# Fitting a nanobody to the strands and helices of a PqqD family protein

A site built from strands and adjoining helices poses a mixed chemical problem. Exposed backbone needs well-aligned hydrogen-bond partners, hydrophobic side chains need a matching shape, and the charges scattered among them are costly to take out of water. The target here, a PqqD family protein from Sulfolobaceae, presented such a surface to a 126-residue nanobody.

Target sequence: MELKKRIKLKEEKFGVVVFDTETEKVFVTNNIGKEIIEKLKEGKNLNQIVDELVKEYEEDSEQIRKDVNEFIEQLKKMDLVKE

Starting nanobody: QVQLVESGGGLVQPGGSLRLSCAASGSDFDISFRGWYRQAPGKQRELVAHIDVDGSTFYADSVKGRFTISRDNAKNTVYLQMNSLKPEDTAVYYCNEFSLDDDDDKPFREVGKMSWGQGTQVTVSS

Predicted structure:
Amino acid sequence: MELKKRIKLKEEKFGVVVFDTETEKVFVTNNIGKEIIEKLKEGKNLNQIVDELVKEYEEDSEQIRKDVNEFIEQLKKMDLVKE
Amino acid sequence: QVQLVESGGGLVQPGGSLRLSCAASGSDFDISFRGWYRQAPGKQRELVAHIDVDGSTFYADSVKGRFTISRDNAKNTVYLQMNSLKPEDTAVYYCNEFSLDDDDDKPFREVGKMSWGQGTQVTVSS
């Protein structure tokens, strides 16, 4: 799964600005969402993303897995990713 | 409701300079972000530069080192200084503004309101 090519990302202090060049819609992430996006761009799978976030934030792995899944589902809902 | 007015575009030779201005009214400067985008004929609009509320800046790779974004909070105005202009910089330049809502701590959200100006033409030609 990867971001669609039309999607442009700009890093900011608060997170990432996500610009859809086709619909001209703008989305934003916080710094947690920024990390998830960075790991997706590196080709990491769900388990790798969850494992790294668990180490960083000392949270329960099941809750982090749920949060990552929900983030990815929001990307799919807004048509920002391809299979 | 934010109203944005761009100015400063024009015709310039390669290597020349222009300074664009974007005056805003009705903006909440404390939580608003300002950016410059451009659109060449037949192409998609692309981000050129962004400036956040604390003055941090961000530039597209194609303009780094040549363009400088800045803001004057007293005048509620954002500027784009464009140096060493190239023919590929030819486009209509739009400024925009958006504000983060109270939900700015969410991992992902659609921005509730994005405001655009009418655009100013920049043409770089011999």
């Amino acid at each position: 799964m990867e971001l669609k090519k039309r999607i442009k990302l700009k890093e900011e202090k608060f997170g990432v600005v996500v610009f859809d060049t086709e619909t001209e819609k703008v989305f934003v992430t916080n710094n947690i969402g920024k990390e998830i996006i960075e790991k997706l761009k590196e080709g990491k799978n769900l388990n790798q993303i969850v494992d790294e976030l668990v180490k960083e934030y000392e949270e329960d792995s099941e809750q982090i897995r749920k949060d990552v899944n929900e983030f990815i589902e929001q990307l799919k809902k807004m048509d920002l990713v391809k299979e | 409701q934010v109203q944005l007015v761009e100015s400063g575009g024009g015709l310039v030779q390669p290597g020349g300079s222009l300074r664009l201005s974007c005056a805003a009214s009705g903006s909440d400067f404390d939580i608003s972000f300002r950016g410059w985008y451009r659109q060449a004929p037949g192409k998609q609009r692309e981000l050129v530069a962004h400036i956040d509320v604390d003055g941090s800046t961000f530039y597209a790779d194609s303009v780094k080192g040549r363009f400088t974004i800045s803001r004057d909070n007293a005048k509620n105005t954002v500027y784009l200084q464009m140096n060493s202009l190239k023919p590929e910089d030819t486009a209509v330049y739009y400024c925009n503004e958006f504000s983060l809502d109270d939900d700015d701590d969410k991992p992902f959200r659609e921005v509730g309101k994005m405001s655009w100006g009418q655009g100013t033409q920049v043409t770089v030609s011999s």

All structures and changes in binding described here were predicted, not measured. Each step was compared with the parent sequence, meaning the best design up to that point. Numbering runs sequentially along each chain and follows no antibody scheme.

## 1. Phe98Leu/Arg109Met

In the prediction, Phe98Leu/Arg109Met seemed to hurt binding. Both positions lay in the binder's CDR3, where Phe98 had grazed target Val17 and Val28, and Arg109 had rested against Val28 and paired with its backbone. The variant could not be placed reliably, so its contacts offered no explanation, and the pair was dropped.

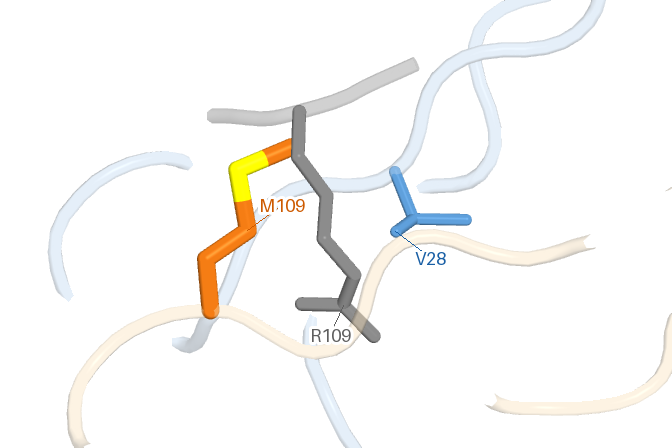
Arg109Met beside target Val28, with the old side chain in gray, the new one in orange and the target in blue. The close-ups each come from a single predicted structure, whose polar contacts are dashed; some don't hold up in repeat predictions, and the text doesn't count them.

## 2. Pro107Met

Pro107Met made the modelled nanobody bind about as well as before. In CDR3, proline had touched target Phe71 and formed a backbone hydrogen bond with Asn30. Methionine kept both and also lay against target Asn30, Ile32 and Asp67. Elsewhere, binder Phe108 gained target Met78, while binder Phe58 lost target Lys10. The longer reach brought no net benefit, and proline stayed.

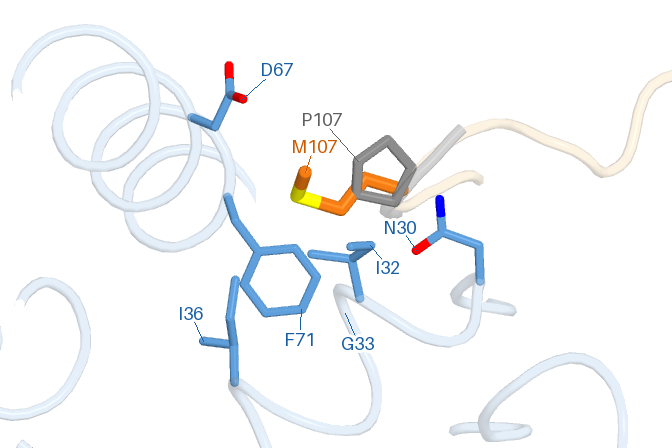
Pro107Met among target Asn30, Ile32, Asp67 and Phe71.

## 3. Leu100Val/Lys106Ser

Leu100Val/Lys106Ser behaved as a greatly improved binder in the prediction. Valine retained leucine's contacts with target Phe14 and Val28. Further along CDR3, Lys106 had only brushed target Thr29 and Asn30, whereas Ser106 paired with the Asn30 backbone. Binder Asp105 also gained a hydrogen bond to Asn30, and Pro107 settled against it. The smaller side chains may have let the loop seat more closely, though neither was tested alone. Both were carried forward.

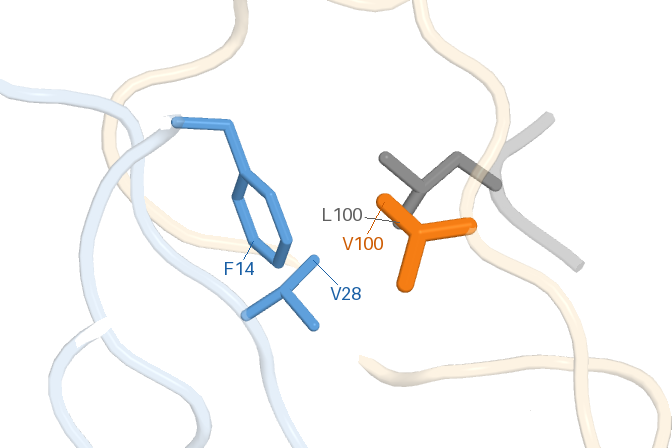
Leu100Val next to target Phe14 and Val28.

## 4. Pro107Met

Introduced into this new parent sequence, Pro107Met was a predicted setback for binding. Methionine again reached target Ile32 and Asp67, but this time position 107 lost its backbone hydrogen bond with target Asn30. The extra side-chain contact apparently did not make up for that loss, and the mutation was discarded.

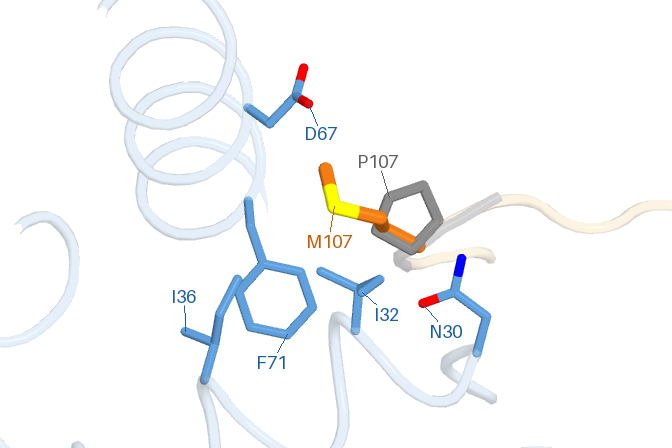
Pro107Met with target Asn30, Ile32, Ile36, Asp67 and Phe71.

## 5. Glu110Tyr

For Glu110Tyr, predicted binding deteriorated sharply. This CDR3 glutamate had lain against target Phe27, and tyrosine touched both Phe27 and Lys25. Other contacts appeared, including a backbone bond between binder Gly112 and target Val26, but binder Asp105 lost a hydrogen bond to target Asn30, and binder Arg45 lost its packing against target Glu24. Removing a negative charge near target Lys25 may have mattered, although the contacts did not clearly explain so large a decline. Glutamate stayed.

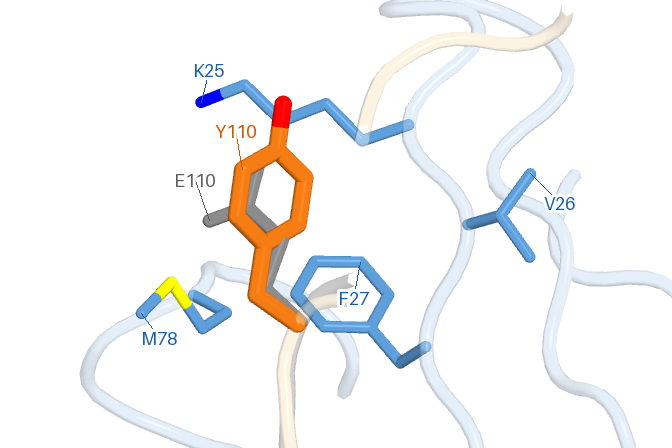
Glu110Tyr near target Lys25, Val26, Phe27 and Met78.

## 6. Asp52Val/Phe108Tyr

Asp52Val/Phe108Tyr seemed to hurt computed binding badly. In CDR2, Asp52 had formed a salt bridge with target Lys10, while sitting near the like charge of Glu12. Binder Phe108 had occupied a largely hydrophobic pocket lined by target Phe27, Phe71, Gln74, Leu75 and Leu80. No dependable complex emerged, and either the lost charge or the added hydroxyl could have been responsible. Neither mutation was kept.

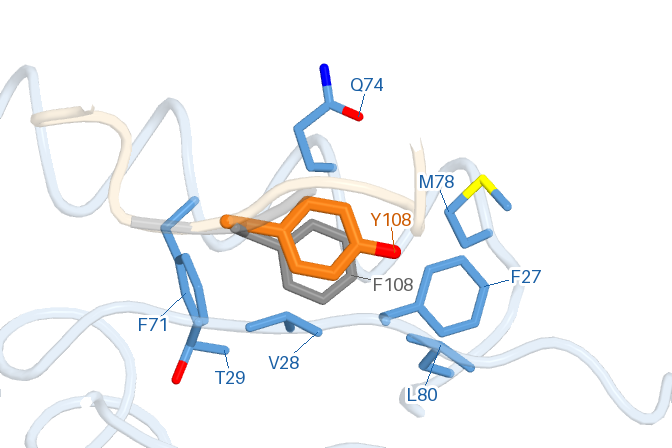
Phe108Tyr among target Phe27, Phe71, Gln74, Met78 and Leu80.

## 7. Phe108Tyr

Phe108Tyr alone made the nanobody bind far worse in the prediction. Again no convincing arrangement on the target was found, so one added hydroxyl was enough to do the damage with binder Asp52 intact. The pocket probably lacked either room for that group or a partner to replace the water it would shed. Phenylalanine was retained.

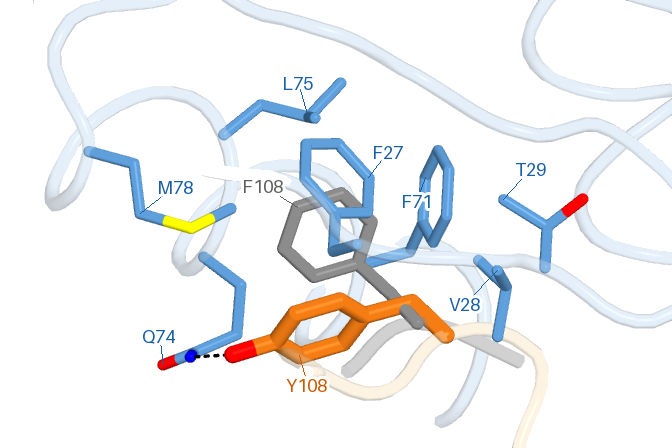
Phe108Tyr with target Phe27, Phe71, Gln74, Leu75 and Met78.

## 8. Asp54Gln/Phe108Ser

Asp54Gln/Phe108Ser was modelled as a severely compromised binder. Glutamine removed the CDR2 charge that had paired with target Lys13, and serine removed the ring that had filled the pocket. The variant's placement was uncertain, and it was rejected. An emptied pocket would fit the sensitivity seen with tyrosine, but the lost salt bridge could also have contributed.

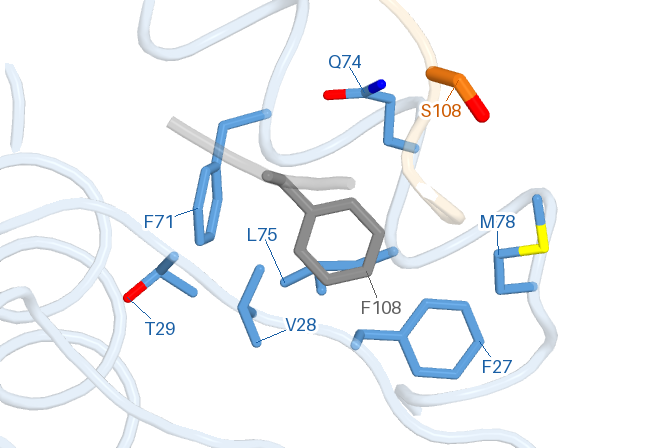
Phe108Ser shown with target Phe27, Phe71, Leu75 and Met78.

## 9. Met114Gln

Met114Gln was an improvement for predicted binding. Near the end of CDR3, methionine had simply leaned on target Val26. Glutamine preserved that contact and added a hydrogen bond to the backbone of target Glu24. Binder Phe98 also gained target Phe19, although binder Asp105 lost a hydrogen bond to target Asn30. An amide of similar length plausibly suited this boundary between a nonpolar side chain and polar backbone. Gln114 joined the parent sequence.

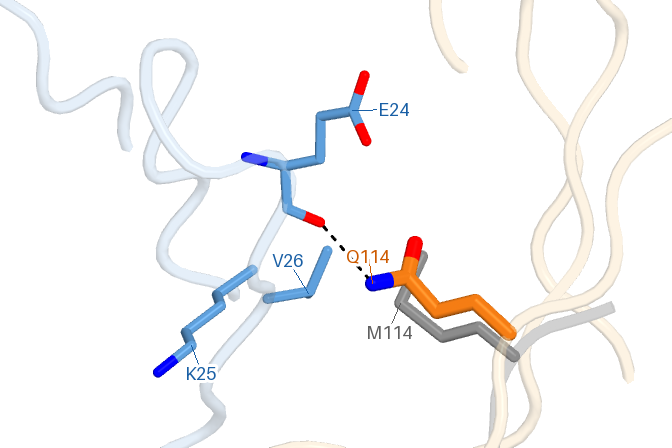
Met114Gln alongside target Glu24, Lys25 and Val26.

## 10. Glu110Pro

With Glu110Pro, binding was expected to deteriorate steeply. Glutamate had contacted target Lys25 and Phe27, whereas proline met Phe71 in a shifted complex. Binder His50 and Phe98 both left target Phe19, and binder Phe33 left target Glu12. Position 110 sat between residues that paired with the target strand, so proline's constrained backbone probably distorted that stretch. It was not adopted.

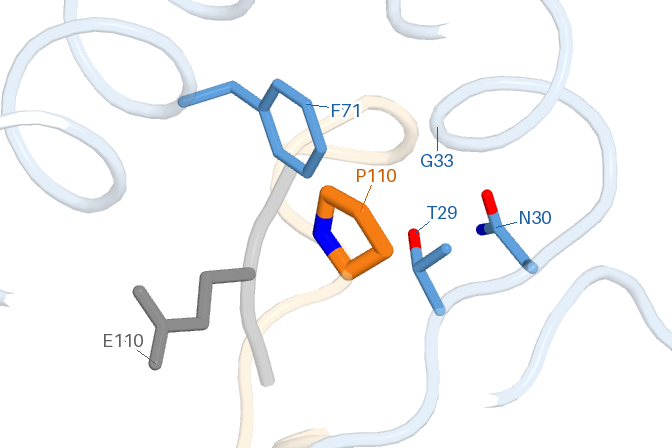
Glu110Pro with target Thr29, Asn30, Gly33 and Phe71.

## 11. Asp105Thr/Glu110Phe

Asp105Thr/Glu110Phe appeared to do great harm to modelled binding. Binder Asp105 had made a backbone hydrogen bond to target Asn30, and Glu110 had rested on target Lys25 and Phe27. The variant gave no trustworthy complex and was dropped. A preference for glutamate at 110 would agree with the tyrosine and proline results, though threonine's share remained unknown.

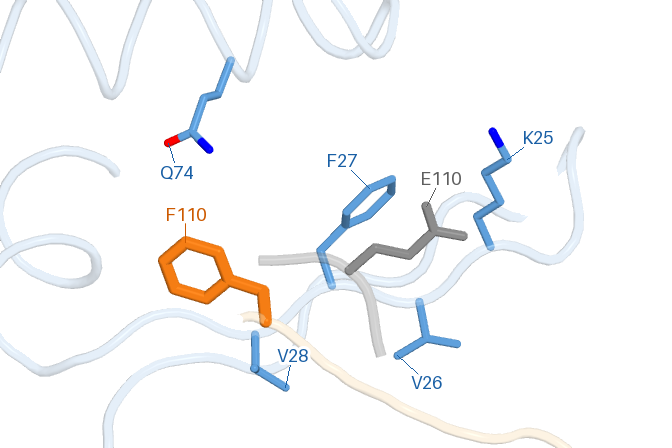
Glu110Phe near target Lys25, Phe27 and Gln74.

## 12. Thr57His/Arg109Glu

Thr57His/Arg109Glu left the nanobody's predicted binding about the same. Either residue at CDR2 position 57 only skimmed target Lys10. Glu109 lost arginine's packing against target Val28 but kept the backbone bond, suggesting that the main chain mattered more here than the charge. Binder Ser106 lost its bond with target Asn30, while binder Phe58 gained target Phe19. The parent sequence was unchanged.

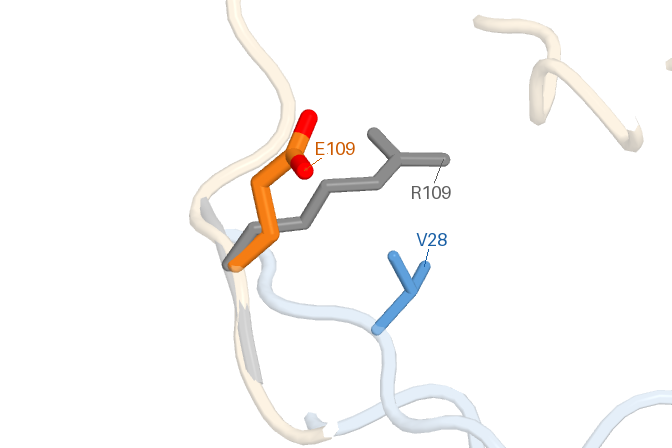
Arg109Glu beside target Val28.

## 13. Ser106Ala/Gln114Met

Ser106Ala/Gln114Met behaved as a much poorer binder in the calculation. Alanine lost the backbone bond with target Asn30. Methionine paired with target Glu24 through its backbone and touched Phe19, but lacked glutamine's amide. Contacts grew along target Lys25, Val26 and Val28, while others to Lys8, Phe14 and Glu24 disappeared. Reversing step 9 likely explained part of the decline, with alanine possibly adding to it. Both mutations were discarded.

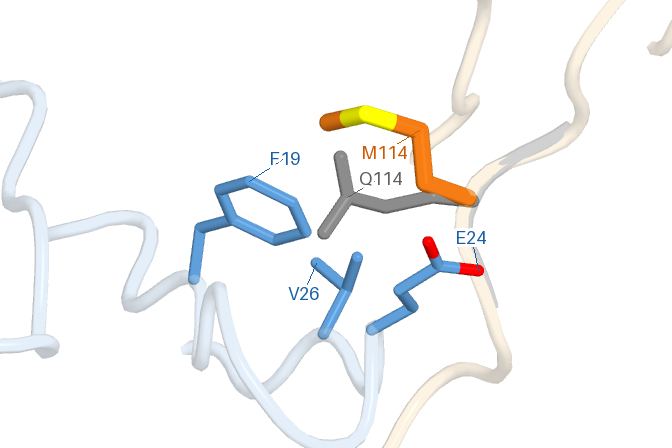
Gln114Met with target Phe19, Glu24 and Val26.

## 14. Pro107Gly

Introducing Pro107Gly was a major setback for computed binding. Glycine made a backbone hydrogen bond to target Thr29 but gave up proline's contacts with Asn30 and Phe71, and neighbouring binder Ser106 also lost its bond with Asn30. With no side chain and more backbone freedom, glycine probably held this part of the loop poorly. The parent sequence stood.

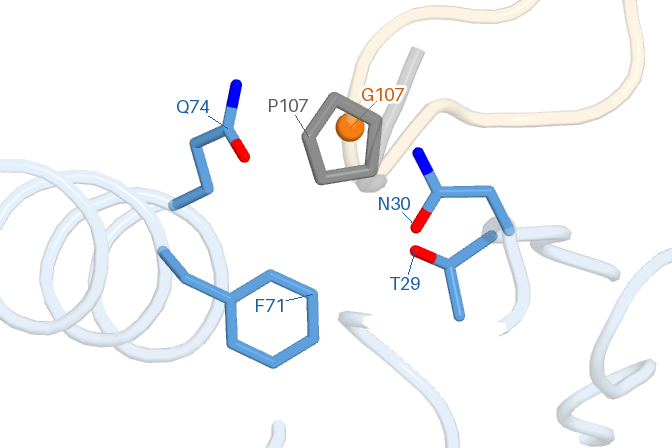
Pro107Gly near target Thr29, Asn30, Phe71 and Gln74.

## 15. Ser106Asp/Val111Leu

For Ser106Asp/Val111Leu, predicted binding fell drastically. Binder Ser106 and Val111 had paired with the backbone of target Asn30 and Val26, respectively, and valine had also nestled against Val26. Aspartate added charge to an already acidic loop, and leucine generally favors strands less than valine does. With no reliable structure for the variant, both explanations remained guesses. Neither mutation was retained.

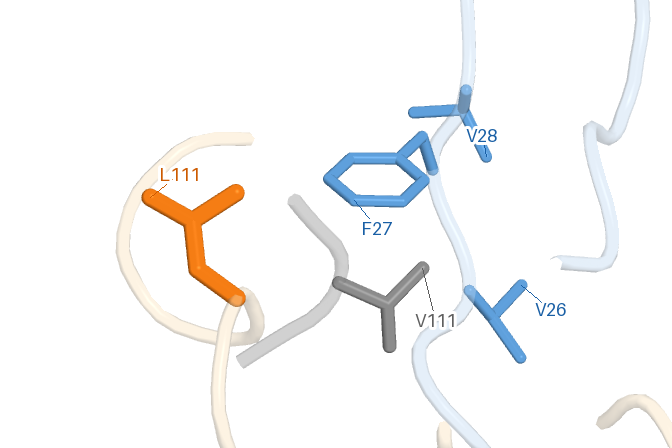
Val111Leu alongside target Val26, Phe27 and Val28.

## 16. Asp102Leu/Pro107Met

Asp102Leu/Pro107Met seemed to help binding in the prediction. In CDR3, Asp102 had made no consistent contact, whereas leucine reached target Phe14, a suitable partner for a nonpolar side chain. Met107 added target Ile32 and Asp67 while keeping Phe71 and the backbone bond with Asn30. Methionine alone had been neutral or harmful, which pointed toward leucine or the combination, but those steps used different parent sequences and could not settle the credit. Both mutations were carried forward.

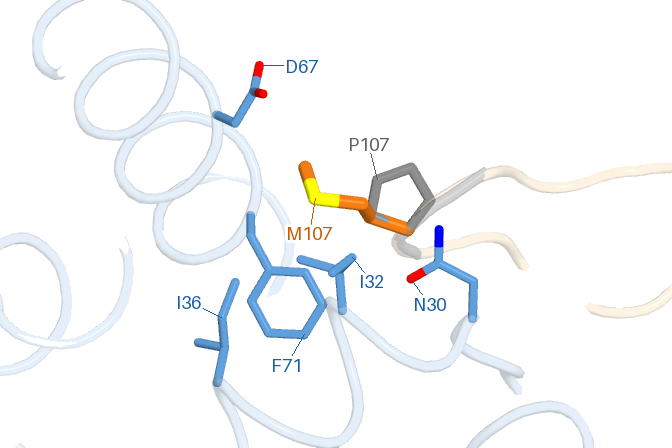
Pro107Met amid target Asn30, Ile32, Asp67 and Phe71.

## 17. Gly112Thr

Gly112Thr made the modelled nanobody bind worse. Neither residue at this CDR3 position touched the target consistently, and the only loss was a hydrogen bond between binder Ser56 and target Lys10. The contacts gave little explanation, though the loop may have needed a backbone shape that glycine adopts more easily. Glycine stayed.

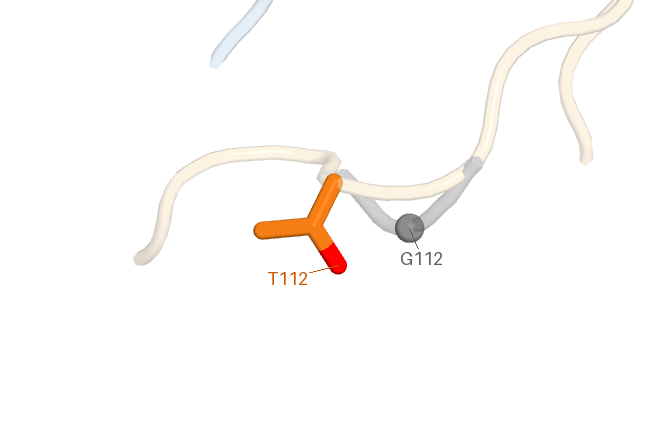
Gly112Thr, with no target residue near enough to be drawn.

## 18. Phe98His/Met107His

Phe98His/Met107His was predicted to be a heavily compromised binder. His98 kept target Val26 but lost Phe19. His107 retained methionine's contacts and added hydrogen bonds to target Asn30 and Asp67, yet packing against target Glu12, Phe14 and Met78 diminished elsewhere. The new bonds may not have repaid the cost of burying polar rings, although the two mutations were not separated. The pair was rejected.

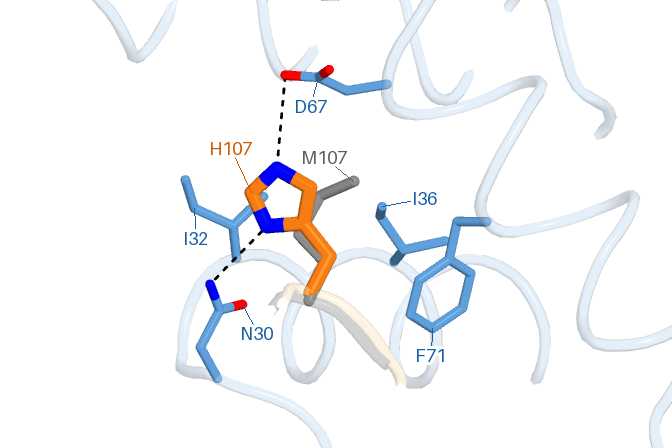
Met107His among target Asn30, Ile32, Asp67 and Phe71.

## What this target wants from a binder

The best design came from step 16. It carried Leu100Val/Asp102Leu/Lys106Ser/Pro107Met/Met114Gln, had a confidently modelled interface, and was predicted to bind far better than the starting nanobody.

Final sequence: QVQLVESGGGLVQPGGSLRLSCAASGSDFDISFRGWYRQAPGKQRELVAHIDVDGSTFYADSVKGRFTISRDNAKNTVYLQMNSLKPEDTAVYYCNEFSVDLDDDSMFREVGKQSWGQGTQVTVSS

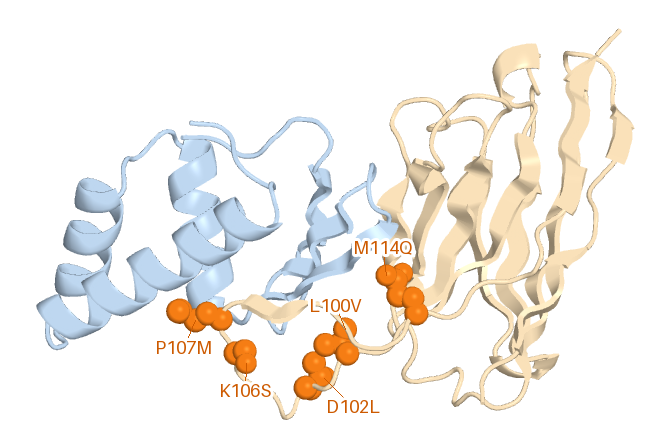
The final complex, with the target in pale blue, the binder in pale orange and side chains that differ from the start as orange spheres.

The predictions favored a CDR3 that followed the target backbone, with binder positions 106 and 107 bonding to Asn30, 109 to Val28 and 111 to Val26. Within that stretch, binder Phe108 filled the pocket between target Phe27 and the helix bearing Phe71, Leu75 and Met78.

Around this core, they favored nonpolar side chains at binder positions 98, 100 and 102 to cover target Phe19, Val28 and Phe14, along with serine at 106, glutamate at 110 and glutamine at 114. Several of these preferences rested on paired mutations. Position 107 accepted proline or methionine when its backbone bond survived, and 109 tolerated a charge reversal.

The predictions argued against a hydroxyl on the ring at 108, aromatics or proline at 110, glycine at 107 and threonine at 112. Extra contacts alone were a poor guide, and the favored designs added them while keeping the backbone pairing and the phenylalanine anchor intact.